Scientist: The target is an Imm40 family immunity protein from Bacteroidales.

Target sequence: AYLQNRSFTKYHKSCPSKSETLRIAEEYYNSNIPILGGDVYFFNNGNIKPTYDNWYCNRNNSETSYEYVARSYQVACDYIKKYPDNANIFFSIVKGHIDE

Starting nanobody, numbered sequentially along the chain: QVQLQESGGGLVQAGGSLRLSCAASGRTSSIAIMAWFRQTPGKEREFVAAISWSGGVTLYADSVKGRLTISRGNAKNTVSLQMNVLKPDDTAVYYCAAMLRSFSGGFDYWGQGTQVTVSS

Folding the sequences together gives this model.
Amino acid sequence: AYLQNRSFTKYHKSCPSKSETLRIAEEYYNSNIPILGGDVYFFNNGNIKPTYDNWYCNRNNSETSYEYVARSYQVACDYIKKYPDNANIFFSIVKGHIDE
Amino acid sequence: QVQLQESGGGLVQAGGSLRLSCAASGRTSSIAIMAWFRQTPGKEREFVAAISWSGGVTLYADSVKGRLTISRGNAKNTVSLQMNVLKPDDTAVYYCAAMLRSFSGGFDYWGQGTQVTVSS
């Protein structure tokens, strides 16, 4: 399945880490690199703490690597966009490898 | 199971620049966040800057915003701290630290530190 229309992902002004992370996710997609998952953290007054909120996207046996890359990008974008806006949160996404 | 090694420290005059580097080895796929901290004798370690392992998301202590820049380094599995317009107050041992994904509540892996000395 292909990705949502990217014009709707551009304006997370109250949470700049969403915009930055979506840009990196798009770079991975354009480079044919799957996104294995990601984690959410708080940053406040020099303190970084995990929220323990996260997602993952494992490759299905029936997927080509191309199909997996596309789906993993969509899953990541959906999670990031749905996450509640907060100026003190940020994401760390995990890139994978292109199998064969 | 992550090892961290800092480099690039030294003596520099006020107003000068230095670039610190941190090389990570071992199970680097487990890293979520890399950070720089600094410490002067008799004081607690102070957060300086952090970067998501994927890059792109950077965080800074207010005291260093605009002067220090964290980035992924040119070499594989490295992080850099570009330090500009250095002041004597920036004199400290600078430590690279790693927070791993899942199960970790903090920075569990640390380098041995690199001395930065800023003379007037």

All structures and binding effects here are computed predictions, not laboratory measurements.

The first step changes the nanobody's Val57 to Ala and Leu59 to Glu in CDR2, and Arg101 to Lys in CDR3. What happens?

Colleague: Predicted binding is greatly reduced, so we keep the starting design. The variant has no reliable placement. Originally, Val57 touches target Phe90, Leu59 rests against target Phe43, Ile48 and Phe90, and Arg101 meets target Val94. A charge facing that hydrophobic patch may be costly, though no change is isolated.

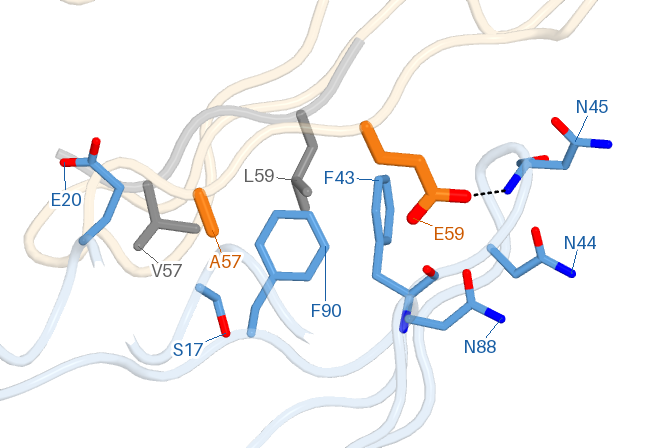
Leu59 to Glu and Val57 to Ala near target Phe43 and Phe90, with old side chains gray, new ones orange and target residues blue. The close-ups each come from a single predicted structure, whose polar contacts are dashed; a bond that most other predictions lack is treated as absent in the text.

Scientist: What about Ser102 to Arg and Gly106 to Asp, both in CDR3?

Colleague: This scores above the start and becomes the best design so far. Neither original residue has a steady contact. Arg102 now forms a salt bridge with target Asp39 and a hydrogen bond to target Asn54, while Asp106 pairs with target Lys49. Complementary charges probably explain the gain.

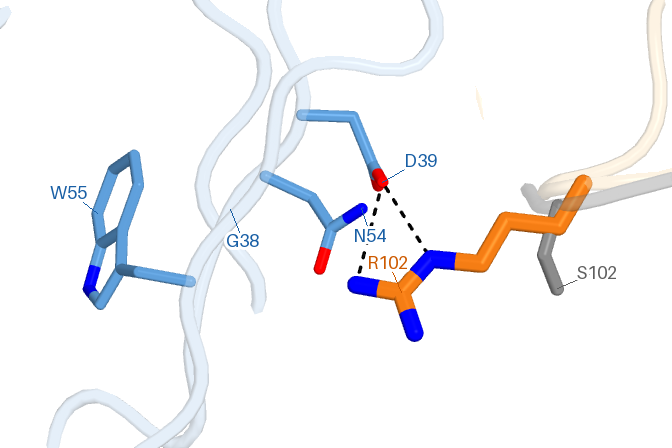
Ser102 to Arg, with target Asp39 and Asn54.

Scientist: On top of that, Ser54 to Asp and Val57 to Thr in CDR2?

Colleague: The calculation strongly favors the pair, and both carry forward. Asp54 loses serine's backbone hydrogen bond to target Tyr28, but keeps the bond to target Ile93's backbone and nestles against that residue. Threonine, shaped like valine but with a hydroxyl, still touches target Phe90 and adds a hydrogen bond to Ser17 on the target's helix. Arg102 also gains bonds to the backbone of target Gly38 and Trp55.

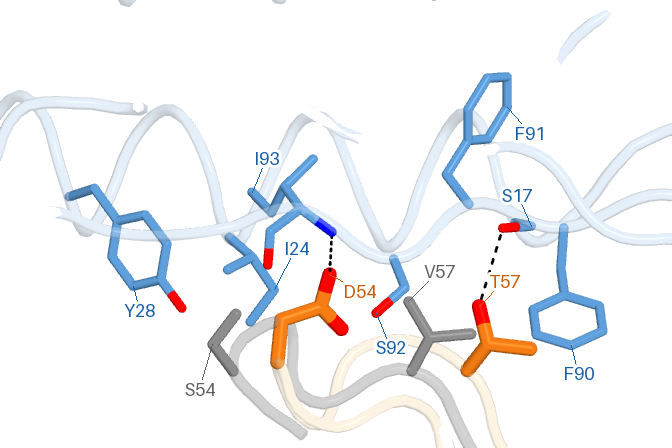
Ser54 to Asp and Val57 to Thr, with target Ser17, Tyr28, Phe90 and Ile93.

Scientist: Next, Ala50 to Thr in CDR2, with Arg101 to Phe and Arg102 to Tyr?

Colleague: That scores far below the best design so far, with no dependable model of the complex. Ala50 only grazes target Ile48, but both arginines contact target Asp39. Aromatic rings cannot replace their positive charge, which may be the problem.

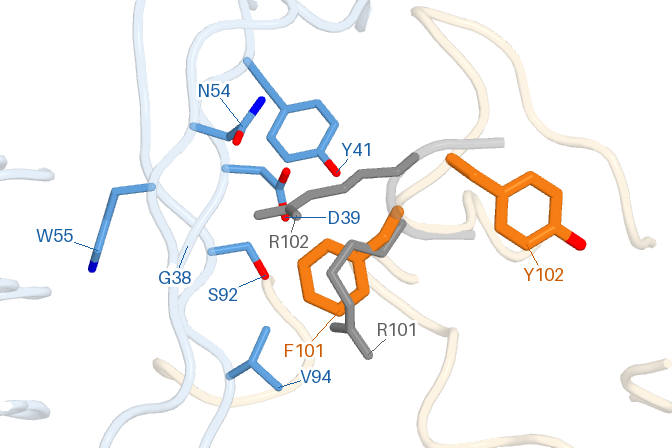
Arg101 to Phe and Arg102 to Tyr, overlaid on the earlier design's pose near target Asp39 and Val94.

Scientist: And Ile33 to Val in CDR1, with Arg102 to Ser and Phe107 to Asp in CDR3?

Colleague: It is expected to be a much weaker binder, so we stay with step three's design. The pose shifts, and nanobody positions 33, 59 and 107 all lose target Ile48. Ser102 manages a hydrogen bond to target Asp39, but no salt bridge. A new backbone bond from Leu100 to target Tyr41 apparently cannot compensate.

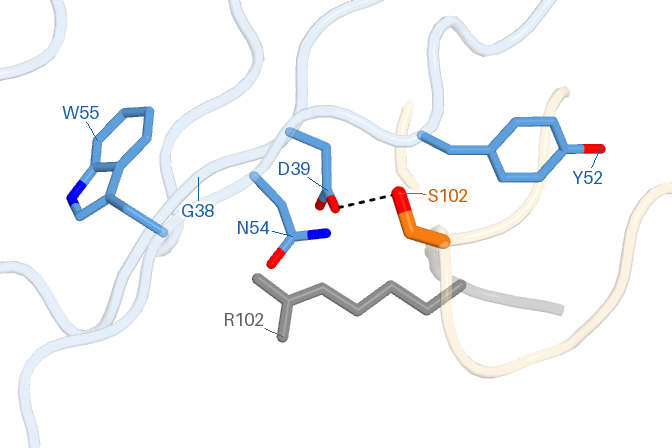
Arg102 to Ser, with target Asp39 and Asn54.

Scientist: How about Ala32 to Asp in CDR1, plus Met99 to Ser and Arg102 to Leu in CDR3?

Colleague: The set underperforms badly in silico and is dropped. Its placement is too uncertain to interpret. Beforehand, Ala32 touches target Tyr41 and bonds through its backbone to target Ser92, while Met99 covers target Tyr41 and Ile48. Making these positions polar could hurt, as could losing Arg102's charge.

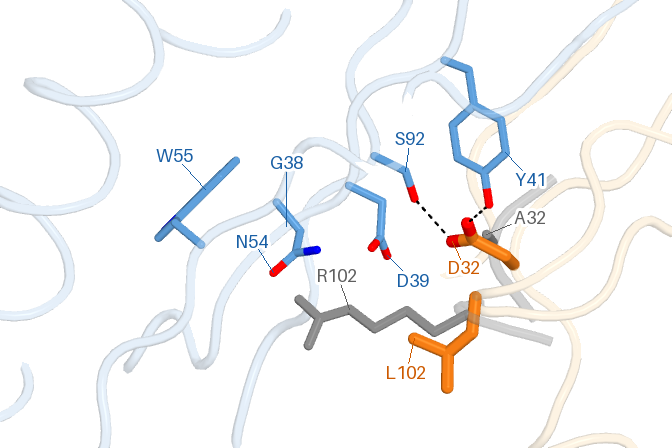
Arg102 to Leu and Ala32 to Asp, with target Asp39, Tyr41 and Ser92.

Scientist: Back in CDR2, Gly56 to Glu and Thr57 to Phe?

Colleague: Predicted binding is sharply reduced, and neither is kept. Gly56 only skims target Glu20 and Ile24, whereas Glu56 bonds to target Ile93's backbone. Phe57 spreads across target Ser17, Glu20, Phe90 and Phe91, but gives up threonine's hydrogen bond, and Arg102 loses its bond to target Gly38. Those losses may outweigh the added surface.

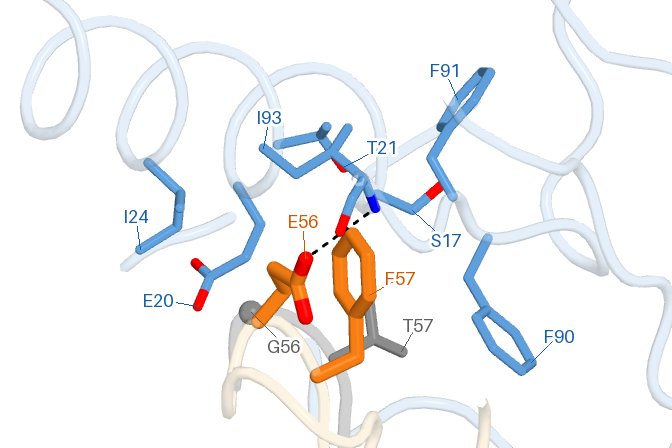
Thr57 to Phe and Gly56 to Glu, with target Ser17, Glu20, Phe90 and Ile93.

Scientist: What do Arg102 to Met and Gly105 to Val do in CDR3?

Colleague: They score below the best design so far. Val105 settles against target Tyr52, which glycine only brushes, but Met102 holds no steady contact. Methionine is long and flexible like arginine, so length alone seems insufficient there.

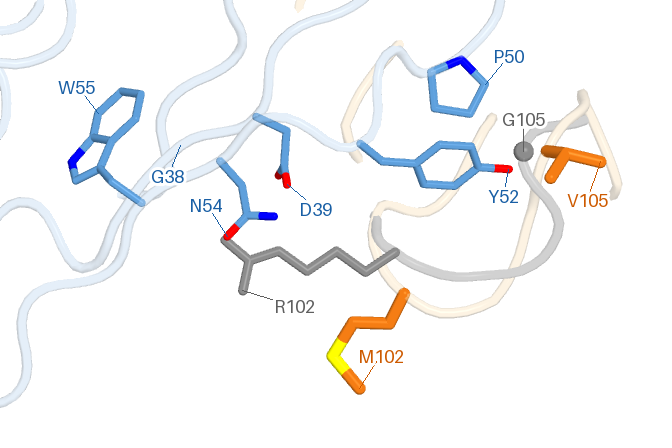
Arg102 to Met and Gly105 to Val, with target Asp39 and Tyr52.

Scientist: Then Trp53 to Tyr in CDR2, with Arg101 to Gly?

Colleague: This is heavily disfavored by the calculation and set aside. Trp53's faint contact with target Ser92 disappears, and Gly101 has no side chain to reach target Asp39 or Val94. The hydrogen bonds from Asp54 to target Ile93 and Thr57 to target Ser17 also go, suggesting a wider loosening.

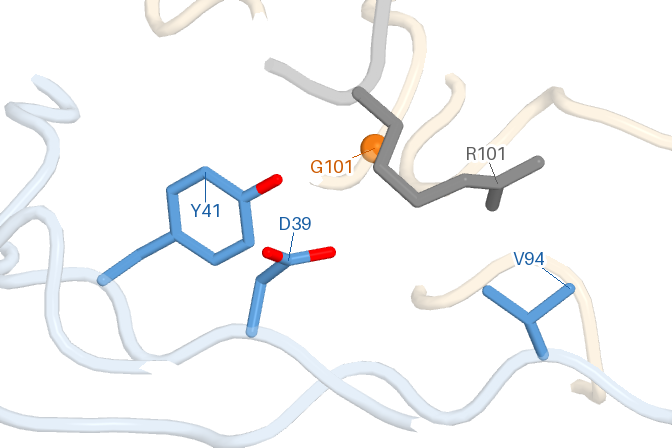
Arg101 to Gly, with target Asp39, Tyr41 and Val94.

Scientist: Suppose we take Gly56 to Thr and Arg102 to Ser?

Colleague: We expect a far weaker binder, so nothing carries over. Thr56 leans on Thr21 and Ile24 of the target's helix, but neighboring Thr57 loses its bond to target Ser17. Ser102 has no lasting contact, probably being too short and uncharged to do arginine's job.

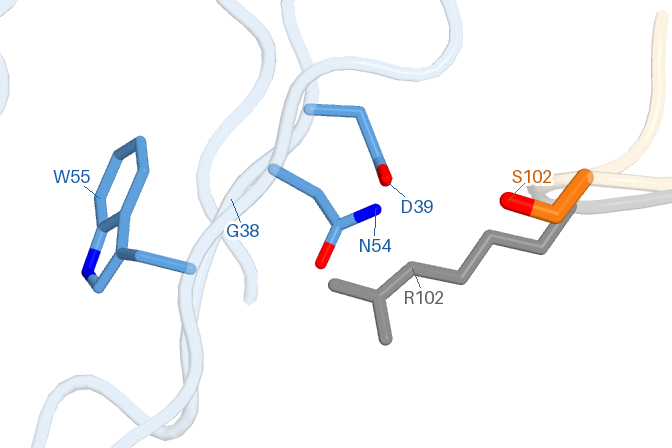
Arg102 to Ser, with target Gly38, Asp39, Asn54 and Trp55.

Scientist: And Arg101 to Ile with Arg102 to Trp?

Colleague: The pair scores far below step three's design, and no trustworthy pose emerges. As in step four, both positive charges beside target Asp39 are gone, and hydrophobic bulk seems a poor substitute.

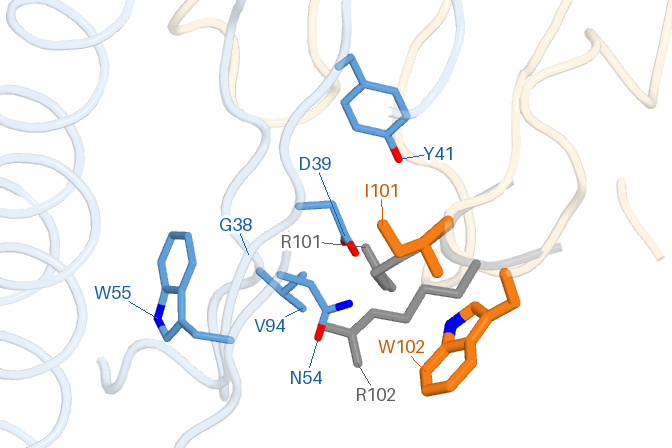
Arg102 to Trp and Arg101 to Ile, overlaid on the earlier design's pose near target Asp39 and Val94.

Scientist: What about Arg101 to Leu and Gly105 to Ile?

Colleague: These underperform by a wide margin in silico and are discarded. Leu101 keeps target Val94 but loses Asp39. Ile105 reaches target Tyr52, while the nanobody's Ser52 parts from target Ser92. Position 101 may need a polar group, or the loop may need glycine's flexibility at 105.

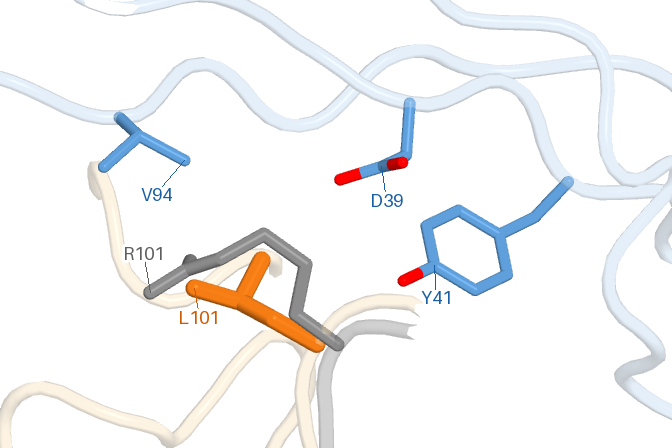
Arg101 to Leu, with target Asp39, Tyr41 and Val94.

Scientist: Now Asp54 to Gln, with Asp106 to Gly?

Colleague: Predicted binding is much reduced, so both aspartates stay. Gln54 lies along target Ile93, Val94 and Lys95 and regains the backbone bond to target Tyr28, but loses the bond to Ile93. Gly106 cannot pair with target Lys49. Thr57 and Arg102 shed contacts too, so the cost is hard to assign.

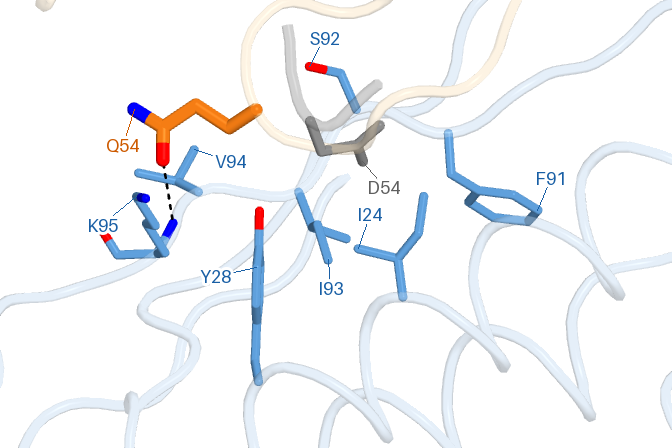
Asp54 to Gln, with target Tyr28, Ile93, Val94 and Lys95.

Scientist: How do Ile33 to Tyr and Gly105 to Ser fare?

Colleague: The calculation strongly disfavors them, leaving the best design so far in place. Tyr33 keeps target Tyr41 and Ile48 but loses Phe90, so a flat ring may fit this patch less well than isoleucine. Ser105 touches target Pro50, while Arg102 slips from target Gly38 and Asn54.

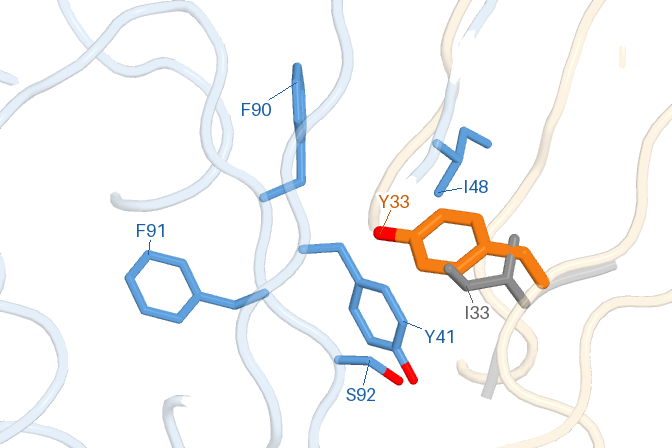
Ile33 to Tyr, with target Tyr41, Ile48 and Phe90.

Scientist: In CDR2, Ser52 to Thr and Gly56 to Glu?

Colleague: This is expected to be a weaker binder and isn't kept. Thr52 retains target Ser92 and adds Phe90, but Glu56 sits near target Glu27, where like charges could repel. Ala32 also loses target Tyr41 and its backbone bond to target Ser92.

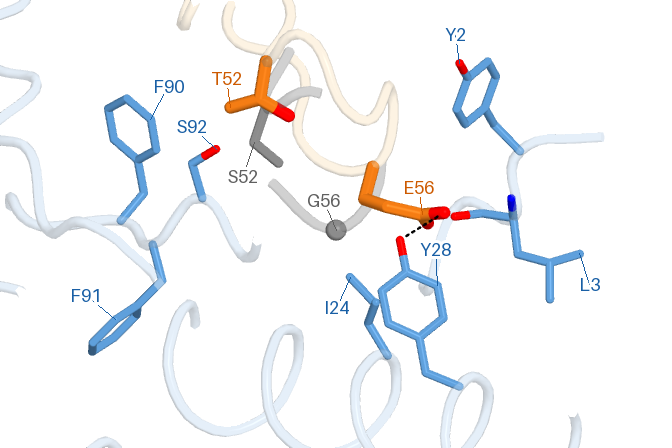
Ser52 to Thr and Gly56 to Glu, with target Ile24, Phe90 and Ser92.

Scientist: What follows from Thr57 to Arg and Arg102 to Ser?

Colleague: The variant scores far below the best design so far, and where it sits is uncertain. It removes both threonine's snug fit by target Ser17 and Phe90 and the salt bridge to target Asp39. Either loss could matter.

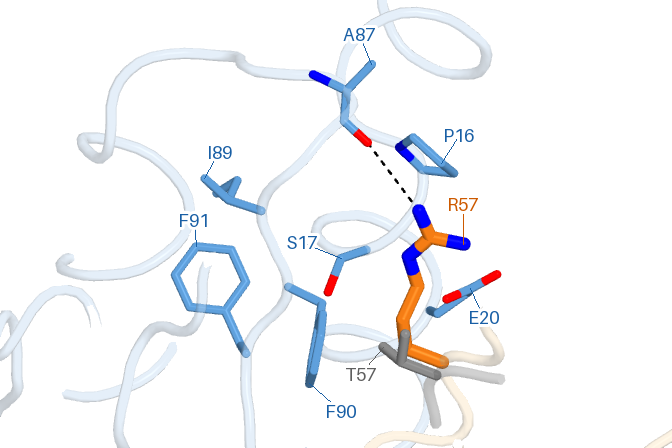
Thr57 to Arg, with target Ser17, Glu20 and Phe90.

Scientist: And Leu59 to Ile with Arg102 to Val?

Colleague: They underperform in silico, so step three's design stands. Ile59 keeps target Phe43 and Phe90 but loses Ile48, and Val102 scarcely reaches target Asp39. Ile33 also loses target Ile48, and framework Phe47 loses target Phe43. Branching may matter in this hydrophobic cluster, though the missing arginine clouds that reading.

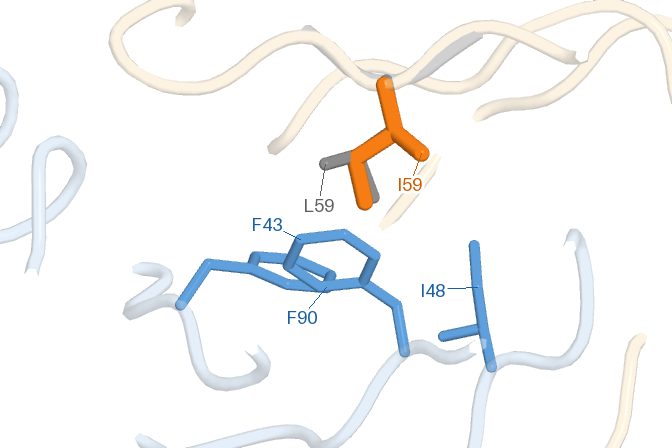
Leu59 to Ile, with target Phe43, Ile48 and Phe90.

Scientist: What about Ser52 to Thr, Gly56 to Ala and Arg101 to His?

Colleague: Predicted binding is improved, and all three are kept. Thr52 again adds target Phe90, and Ala56's methyl rests against target Glu20 and Ile24. His101 turns arginine's contact with target Asp39 into a hydrogen bond, keeps target Val94 and adds Ser92. Ala32 loses target Tyr41, and Thr57 bonds to target Glu20 instead of Ser17. Step fifteen also has Thr52, so the difference between them lies at 56, 101 or both.

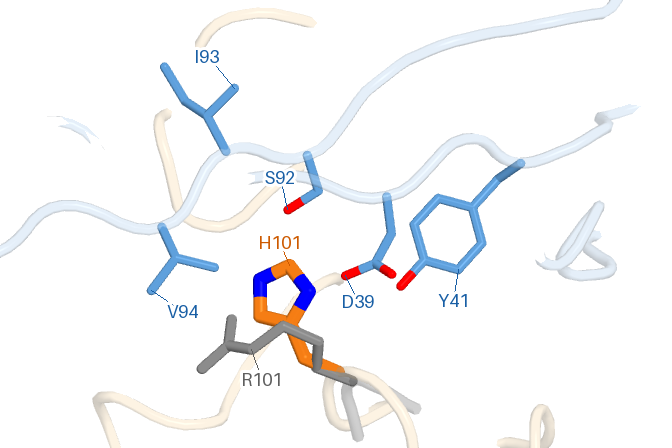
Arg101 to His, with target Asp39, Ser92 and Val94.

Scientist: Which design is best overall?

Colleague: That one, with Thr52, Asp54, Ala56, Thr57, His101, Arg102 and Asp106. It scores far above the start, and its interface is predicted with confidence.

Final sequence: QVQLQESGGGLVQAGGSLRLSCAASGRTSSIAIMAWFRQTPGKEREFVAAITWDGATTLYADSVKGRLTISRGNAKNTVSLQMNVLKPDDTAVYYCAAMLHRFSGDFDYWGQGTQVTVSS

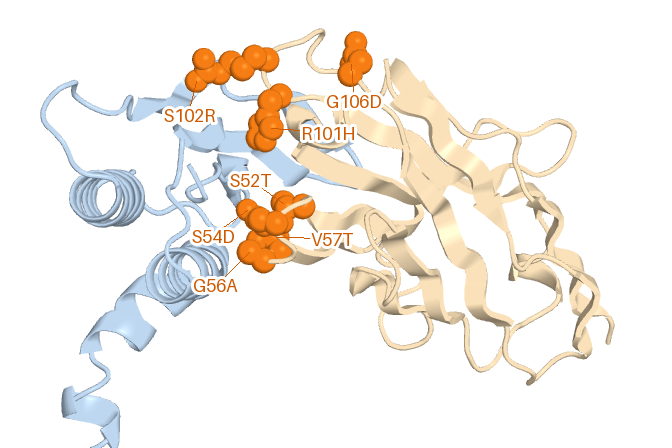
The final complex, with the target pale blue, the nanobody pale orange and side chains differing from the start as orange spheres.

Scientist: So what does this target want from a binder?

Colleague: The predictions favor hydrophobic side chains over target Tyr41, Phe43, Ile48 and Phe90, supplied by the nanobody's Ile33, Phe47, Leu59, Met99 and Phe107. Ala32 adds a backbone bond to target Ser92.

Around target Asp39, they favor Arg102, which forms a salt bridge and, in the final model, hydrogen bonds to target Asn54 and Tyr56. Beside it, His101 offers both a ring and a hydrogen bond. Asp106 is less certain, since its pairing with target Lys49 is absent from the final model.

In CDR2, they favor compact residues: Thr52 by target Phe90, Asp54 bonding to target Ile93's backbone, and Ala56 and Thr57 against the target's helix.

They disfavor designs that replace Arg102, put charges in the hydrophobic cluster, place glutamate at 56 or bulky residues at 57, or give up Gly105. Every step combines changes, so these preferences for individual positions remain inferences.